The target was a bacterial nucleoid-associated protein.

Target sequence: MSLKDKYDLVKKAKELQKKLRAEVVEVNAGAVNIVINGEQKVQSVNIDKAQIDVNNLEKLEREIKSALEQAVTKSQQIAANIAKGMGLGF

Starting nanobody, numbered sequentially along the chain: QVQLQESGGGLVQPGGSLRLSCIASGRTDSLDMMGWFRQVPGKERTFVSGIFLLSGVAYYVNSVKGRFTISRDRAKNTVYLQMNSLKPEDTAVYYCAAIDLSTVEFYWGQGTQVTVSS

This is the structural model for those sequences.
Amino acid sequence: MSLKDKYDLVKKAKELQKKLRAEVVEVNAGAVNIVINGEQKVQSVNIDKAQIDVNNLEKLEREIKSALEQAVTKSQQIAANIAKGMGLGF
Amino acid sequence: QVQLQESGGGLVQPGGSLRLSCIASGRTDSLDMMGWFRQVPGKERTFVSGIFLLSGVAYYVNSVKGRFTISRDRAKNTVYLQMNSLKPEDTAVYYCAAIDLSTVEFYWGQGTQVTVSS
């Protein structure tokens, strides 16, 4: 692989990485809010105390699971759309 | 430093399948991508497929799209190349590569032979 080919690959890869990091999505499941970026890096997690029933933590556990599943799915969709929009599909 | 170990090469008939594996060890926390290159004797090593380790975004050269699938298992520091519908033109030594994009450091495995022949 030529030095030029190596640097061209790296340049394209860095552009994609930058776009993935910058694109964020927010998900909500009941009391749980998660913000995640296109690299599947969690930016924030917030729980609304007013929606917590301490006598039913199973509900909160289901909401956490749902929020996490949605966050991963939406992050993957963002990543696919960005890669497609950049014409990446070698 | 980063060490890469390939496995899964072999001899297969046209139309057959092989699955390559690559395990990364050492200082792997800075790696952004892993992927596969291939080399035919007398020619330069060429890109085949790559994957971003965090996002899972995959790349393929046009000649392998629809036939090859790259995947990763982050817990095992491993990437796989599932090669289906193999053609004689796919015959090469396949090298695993790992890339630190910030330093432009490429790490290479020793290679595994894939031979597609009647």
């Amino acid at each position: 692989m030529s030095l030029k080919d190596k640097y061209d690959l790296v340049k394209k890869a860095k552009e994609l990485q930058k776009k993935l990091r910058a694109e964020v999505v927010e998900v909500n499941a009941g009391a749980v809010n998660i913000v995640i970026n296109g690299e599947q890096k969690v930016q924030s997690v917030n729980i609304d105390k007013a929606q917590i029933d301490v006598n039913n933590l199973e509900k909160l556990e289901r909401e956490i699971k749902s929020a996490l599943e949605q966050a991963v799915t939406k992050s993957q969709q963002i990543a696919a759309n960005i890669a497609k929009g950049m014409g990446l599909g070698f | 430093q980063v060490q890469l170990q390939e496995s899964g090469g072999g001899l297969v008939q046209p139309g057959g399948s092989l699955r390559l594996s690559c395990i990364a060890s050492g200082r792997t926390d800075s790696l952004d991508m892993m992927g596969w290159f291939r080399q035919v004797p007398g020619k330069e090593r060429t890109f085949v497929s790559g994957i971003f380790l965090l996002s899972g975004v995959a790349y393929y050269v046009n000649s392998v799209k629809g036939r090859f699938t790259i995947s990763r298992d982050r817990a095992k520091n491993t990437v796989y190349l599932q090669m289906n519908s193999l053609k004689p033109e796919d015959t090469a030594v396949y090298y695993c590569a790992a890339i630190d994009l910030s330093t432009v450091e490429f790490y290479w495995g020793q290679g595994t032979q894939v031979t597609v022949s009647s």

Every structure and binding outcome here was predicted by computation, and nothing was measured.

The first step made the binder swaps S55D, L101A and F106Y, and predicted binding went down sharply. The variant could not be placed reliably on the target. L101 and F106, both in CDR3, had covered target residues including L9, V10 and A13. Shrinking one and adding a hydroxyl to the other may have spoiled that nonpolar fit, while D55 risked repelling the target's E39.

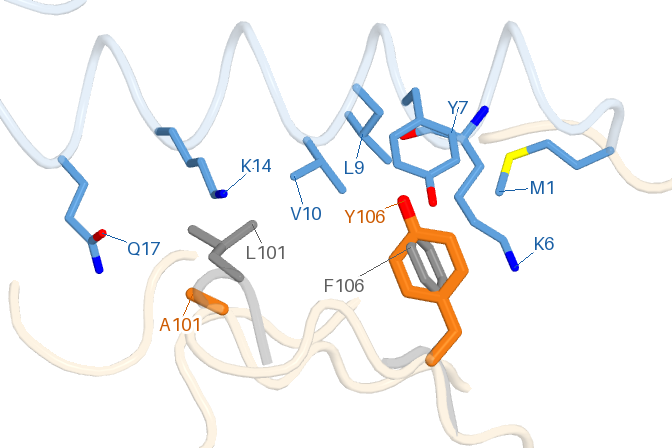
F106Y and L101A laid onto the earlier pose near target L9, V10 and K14, with old side chains gray, new ones orange and target residues blue. These views use one predicted model apiece and draw its polar contacts as dashes; the description keeps to bonds found in a majority of the models.

With L54I, V104I and F106M, expected binding was much weaker than the running best's, still the starting design. No dependable pose emerged. The binder's L54 had rested against target E39, and its V104 and F106 had shared K6 and V10. All three stayed hydrophobic, so shape probably mattered too.

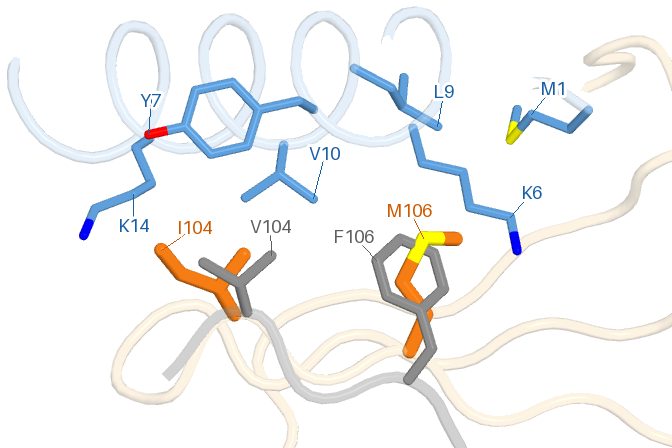
F106M and V104I near target K6, L9 and V10.

For D32S, Y59F and V104Y, modelled affinity was far lower, and the complex was uncertain. The binder's D32, in CDR1, had hydrogen-bonded to target Q17, which a shorter serine might not reach. Tyrosine at 104 may also have crowded the target's helix.

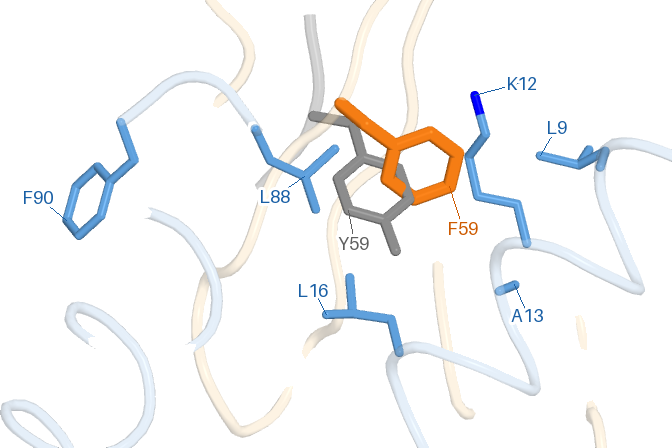
Y59F near target L16, L88 and F90.

The predicted consequence of D32W, S55D and Y59Q was greatly weakened binding, without a trustworthy pose. The binder's Y59, in CDR2, had lain against target L16, L88 and F90. A polar glutamine plausibly suited those greasy neighbors poorly, but the partner of Q17 had been replaced as well.

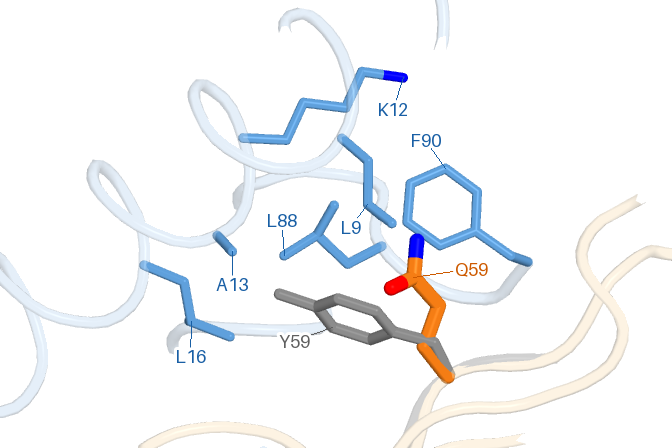
Y59Q laid onto the earlier pose near target L16, L88 and F90.

For the binder carrying F52N, L54K and L101R, computed association was strongly disfavored relative to the running best. Its placement was unresolved. F52 had covered target A13 and L16, which offer asparagine's amide little, and arginine at 101 may have brought positive charge too near target K14.

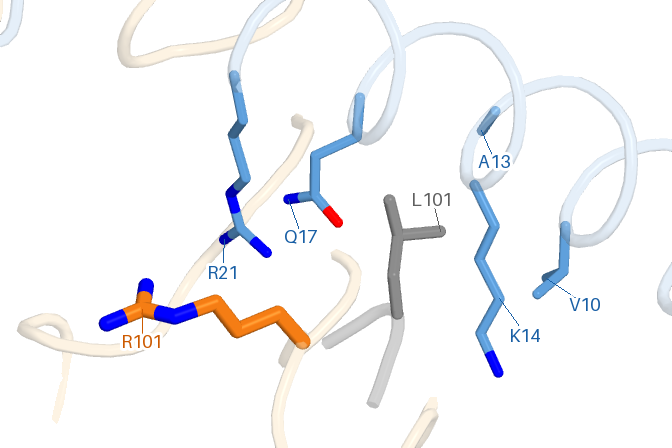
L101R laid onto the earlier pose near target V10, A13 and K14.

With M33R, F52M and S55L, predicted binding fell steeply. This time there was a pose, though a shifted one. The binder's R33 hydrogen-bonded to the backbone of target A13, M52 met L16 and L20, and L55 met E39 and Q40. However, the hydrogen bonds from binder D32 to Q17 and from framework E44 to the S2 backbone disappeared. The new contacts seemingly came at the expense of the original seating.

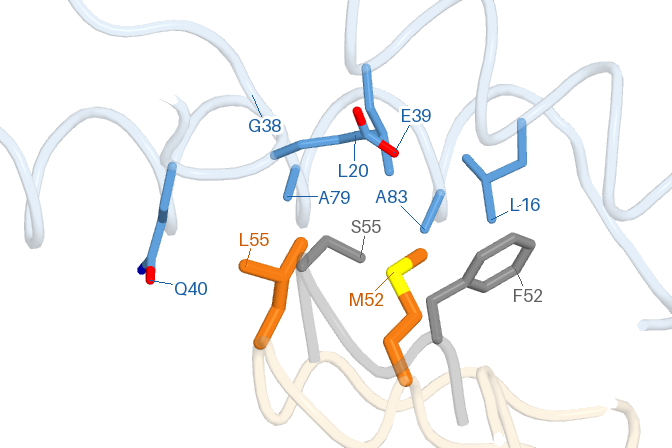
S55L and F52M near target L16, L20, E39 and Q40.

For the F52L, S55A and V104A variant, expected binding was stronger than the running best's. Each side chain got smaller. The binder's L52 kept target L16 but let go of A13, and A104 kept V10 but left K6 and Y7. A55 settled against E39, which serine had only grazed, and framework F37 gained target L9. Less bulk may have let the surfaces seat better, though no single swap could be credited. All three were carried forward.

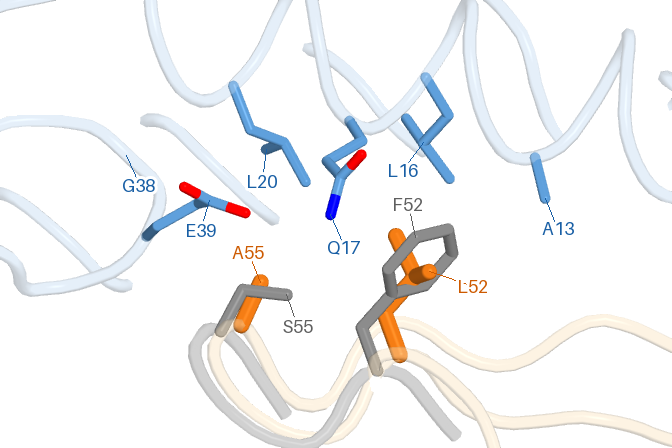
F52L and S55A near target A13, L16 and E39.

With L52E, A55S and E105N, modelled affinity was far below that of the new running best, and no reliable pose was found. The binder's E105 had made no lasting contact. The likelier problem was glutamate at 52, which put a charge where leucine had met target L16.

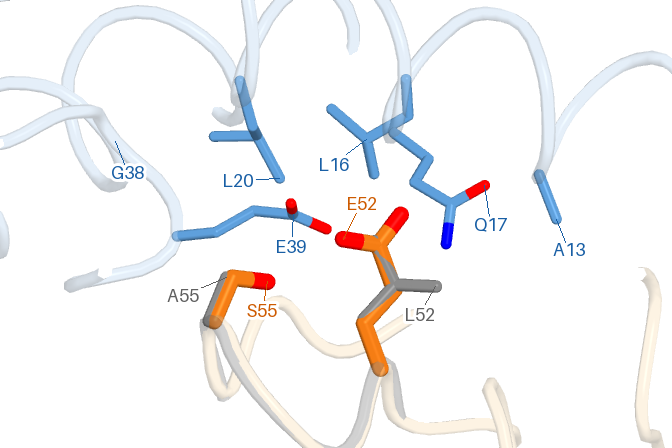
L52E and A55S laid onto the earlier pose near target L16, L20 and E39.

L54Y, Y59L and L101F weakened predicted binding. The binder's Y54 kept target K41 but lost E39, and L59 traded L16 for L88. F101 reached Q17 but left V10, as did the binder's A104. Uncovering those hydrophobic helix residues may have cost more than the new contacts returned.

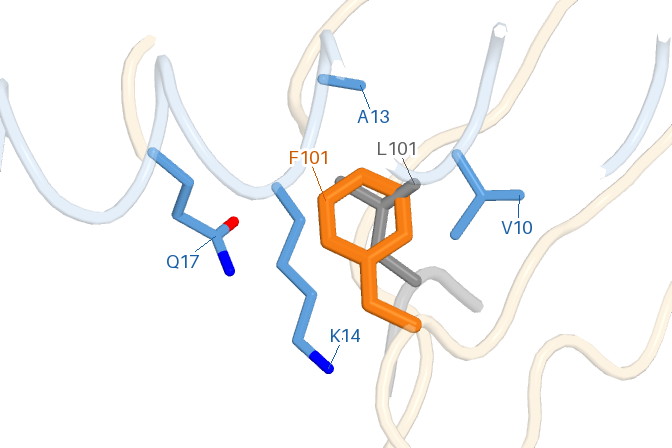
L101F near target V10, A13, K14 and Q17.

With L52F, A55D and S102T, computed association was heavily disfavored, and the pose was uncertain. Phenylalanine at 52 had been tolerated at the start, and the binder's S102 had only brushed target K14. Suspicion therefore fell on aspartate at 55, near target E39, although it was never tested alone.

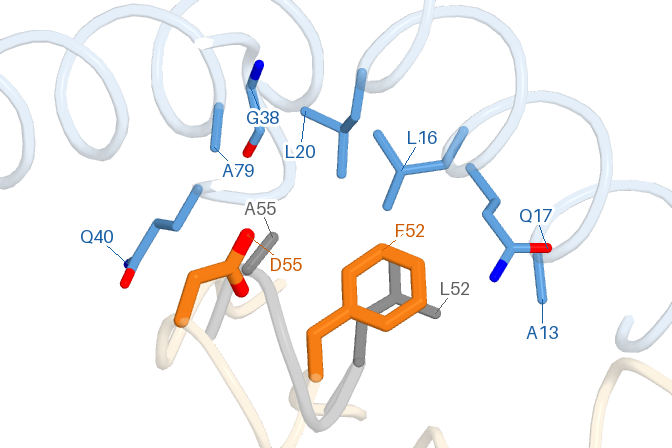
L52F and A55D near target L16, L20 and Q40.

Under D32L, M33L and L101M, predicted binding dropped a long way, leaving no credible complex. Leucine at 32 could not supply a side-chain hydrogen bond to target Q17, and flexible methionine at 101 may have fitted V10 and A13 less snugly.

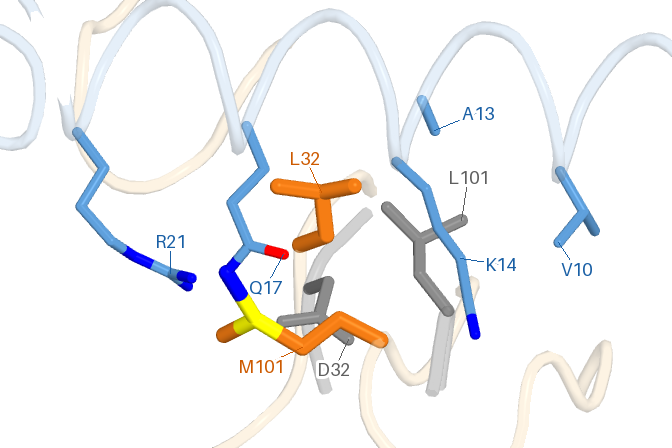
L101M and D32L near target V10, A13 and Q17.

For L52I, Y59S and L101F, expected binding was weaker than the running best's. Binder positions 52 and 59 both left target L16 for F90, and S59 hydrogen-bonded to the L88 backbone. F101 and A104 again came off V10. Contacts with the target's tail apparently made a poor substitute for those on its helix.

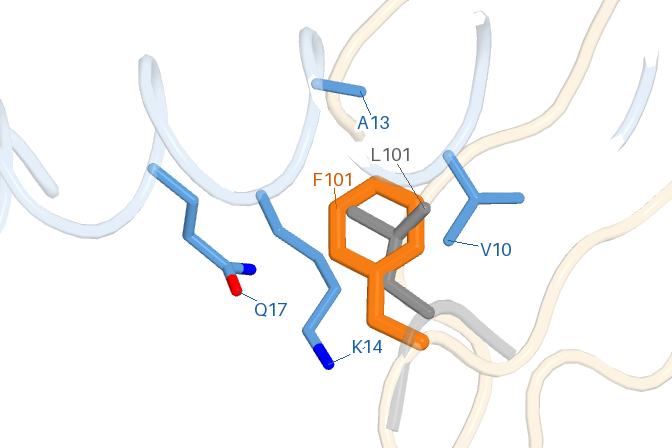
L101F near target V10, A13, K14 and Q17.

With L31V, A55S and Y59I, modelled affinity was higher. The binder's I59 held on to target L16, unlike the leucine and serine tried there. Position 31 had no steady contact before or after, the restored S55 only skimmed the target around E39, and framework E44 gained packing against target M1. A compact, branched side chain may have suited L16, but the contacts did not clearly explain the gain. This became the running best.

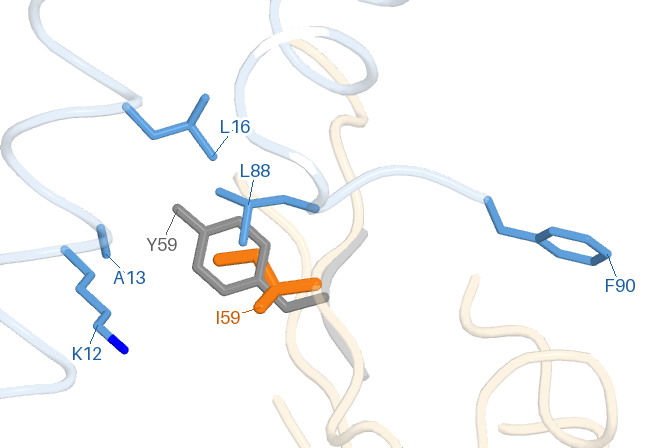
Y59I near target A13, L16 and L88.

L52I, L54Y and L101I greatly weakened predicted binding. The binder's I52 retained target L16, but Y54 moved from E39 to K41, and I101 exchanged V10 for K14. Binder D32 lost its hydrogen bond to Q17, and E44 lost its hold on M1. Seemingly modest changes in shape may thus have loosened distant anchors.

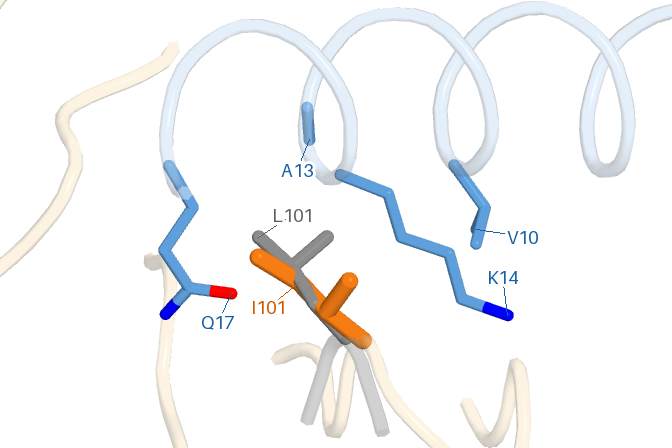
L101I near target V10, A13 and K14.

For the binder carrying D32Y, L52N and V57P, computed association was far less favorable than the running best's, with no settled pose. V57 had nestled against target L16, L20 and A79. Proline could have distorted CDR2 there, while the other swaps replaced the partner of Q17 and made position 52 polar.

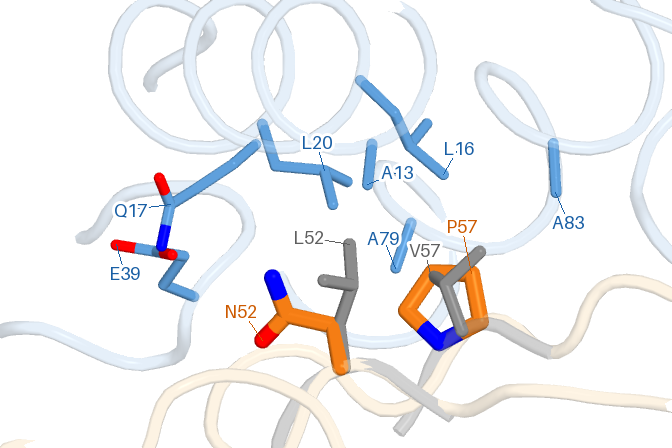
V57P and L52N laid onto the earlier pose near target L16, L20 and A79.

With D32S, S55R and A58Q, predicted binding went far down, and the binder's position was again in doubt. Arginine at 55 might have complemented target E39, but it was bulky and had target K41 nearby. With D32 also gone, the swaps' effects could not be separated.

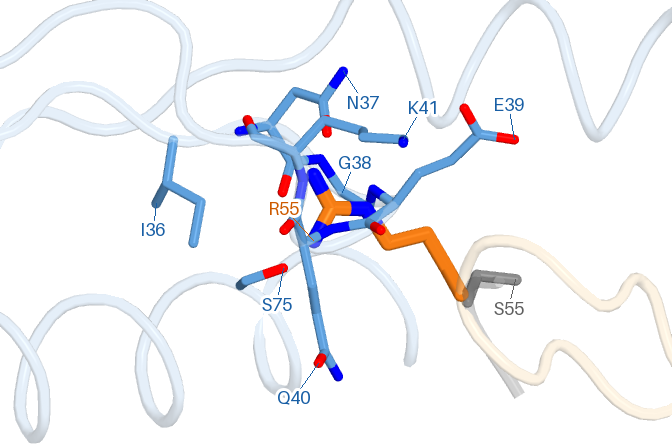
S55R laid onto the earlier pose near target E39, Q40 and K41.

The overall best design carried L31V, F52L, Y59I and V104A, with serine back at 55. Its interface was modelled with confidence, and its predicted binding was far better than the start's.

Final sequence: QVQLQESGGGLVQPGGSLRLSCIASGRTDSVDMMGWFRQVPGKERTFVSGILLLSGVAIYVNSVKGRFTISRDRAKNTVYLQMNSLKPEDTAVYYCAAIDLSTAEFYWGQGTQVTVSS

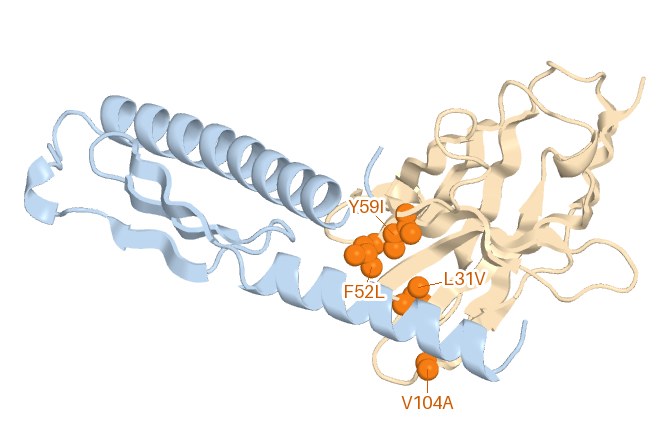
The whole final complex, with the target pale blue, the binder pale orange and side chains that differ from the start as orange spheres.

What the predictions favored against this target was close, nonpolar coverage of the helix face formed by L9, V10, A13, L16 and L20. On the binder, that meant medium-sized aliphatic L52, V57 and I59 around L16, leucine at 101 over V10 and A13, a small alanine at 104 on V10, and aromatic F106, F37 and F47 against L9. At the edges, the favored design kept D32 hydrogen-bonded to target Q17, L54 against E39, and a small, neutral residue at 55. Its framework residues E44 and R45 held the target's N-terminal backbone, and K65 bonded to the backbone of target G87.

The predictions disfavored variants with polar or charged residues at binder position 52, charge or bulk at 55, larger residues at 104, or any tested replacement of D32, L54, L101 or F106. They also disfavored giving up target V10 or L16 for contacts elsewhere. Because the swaps always came in groups, these preferences were inferences from recurring patterns.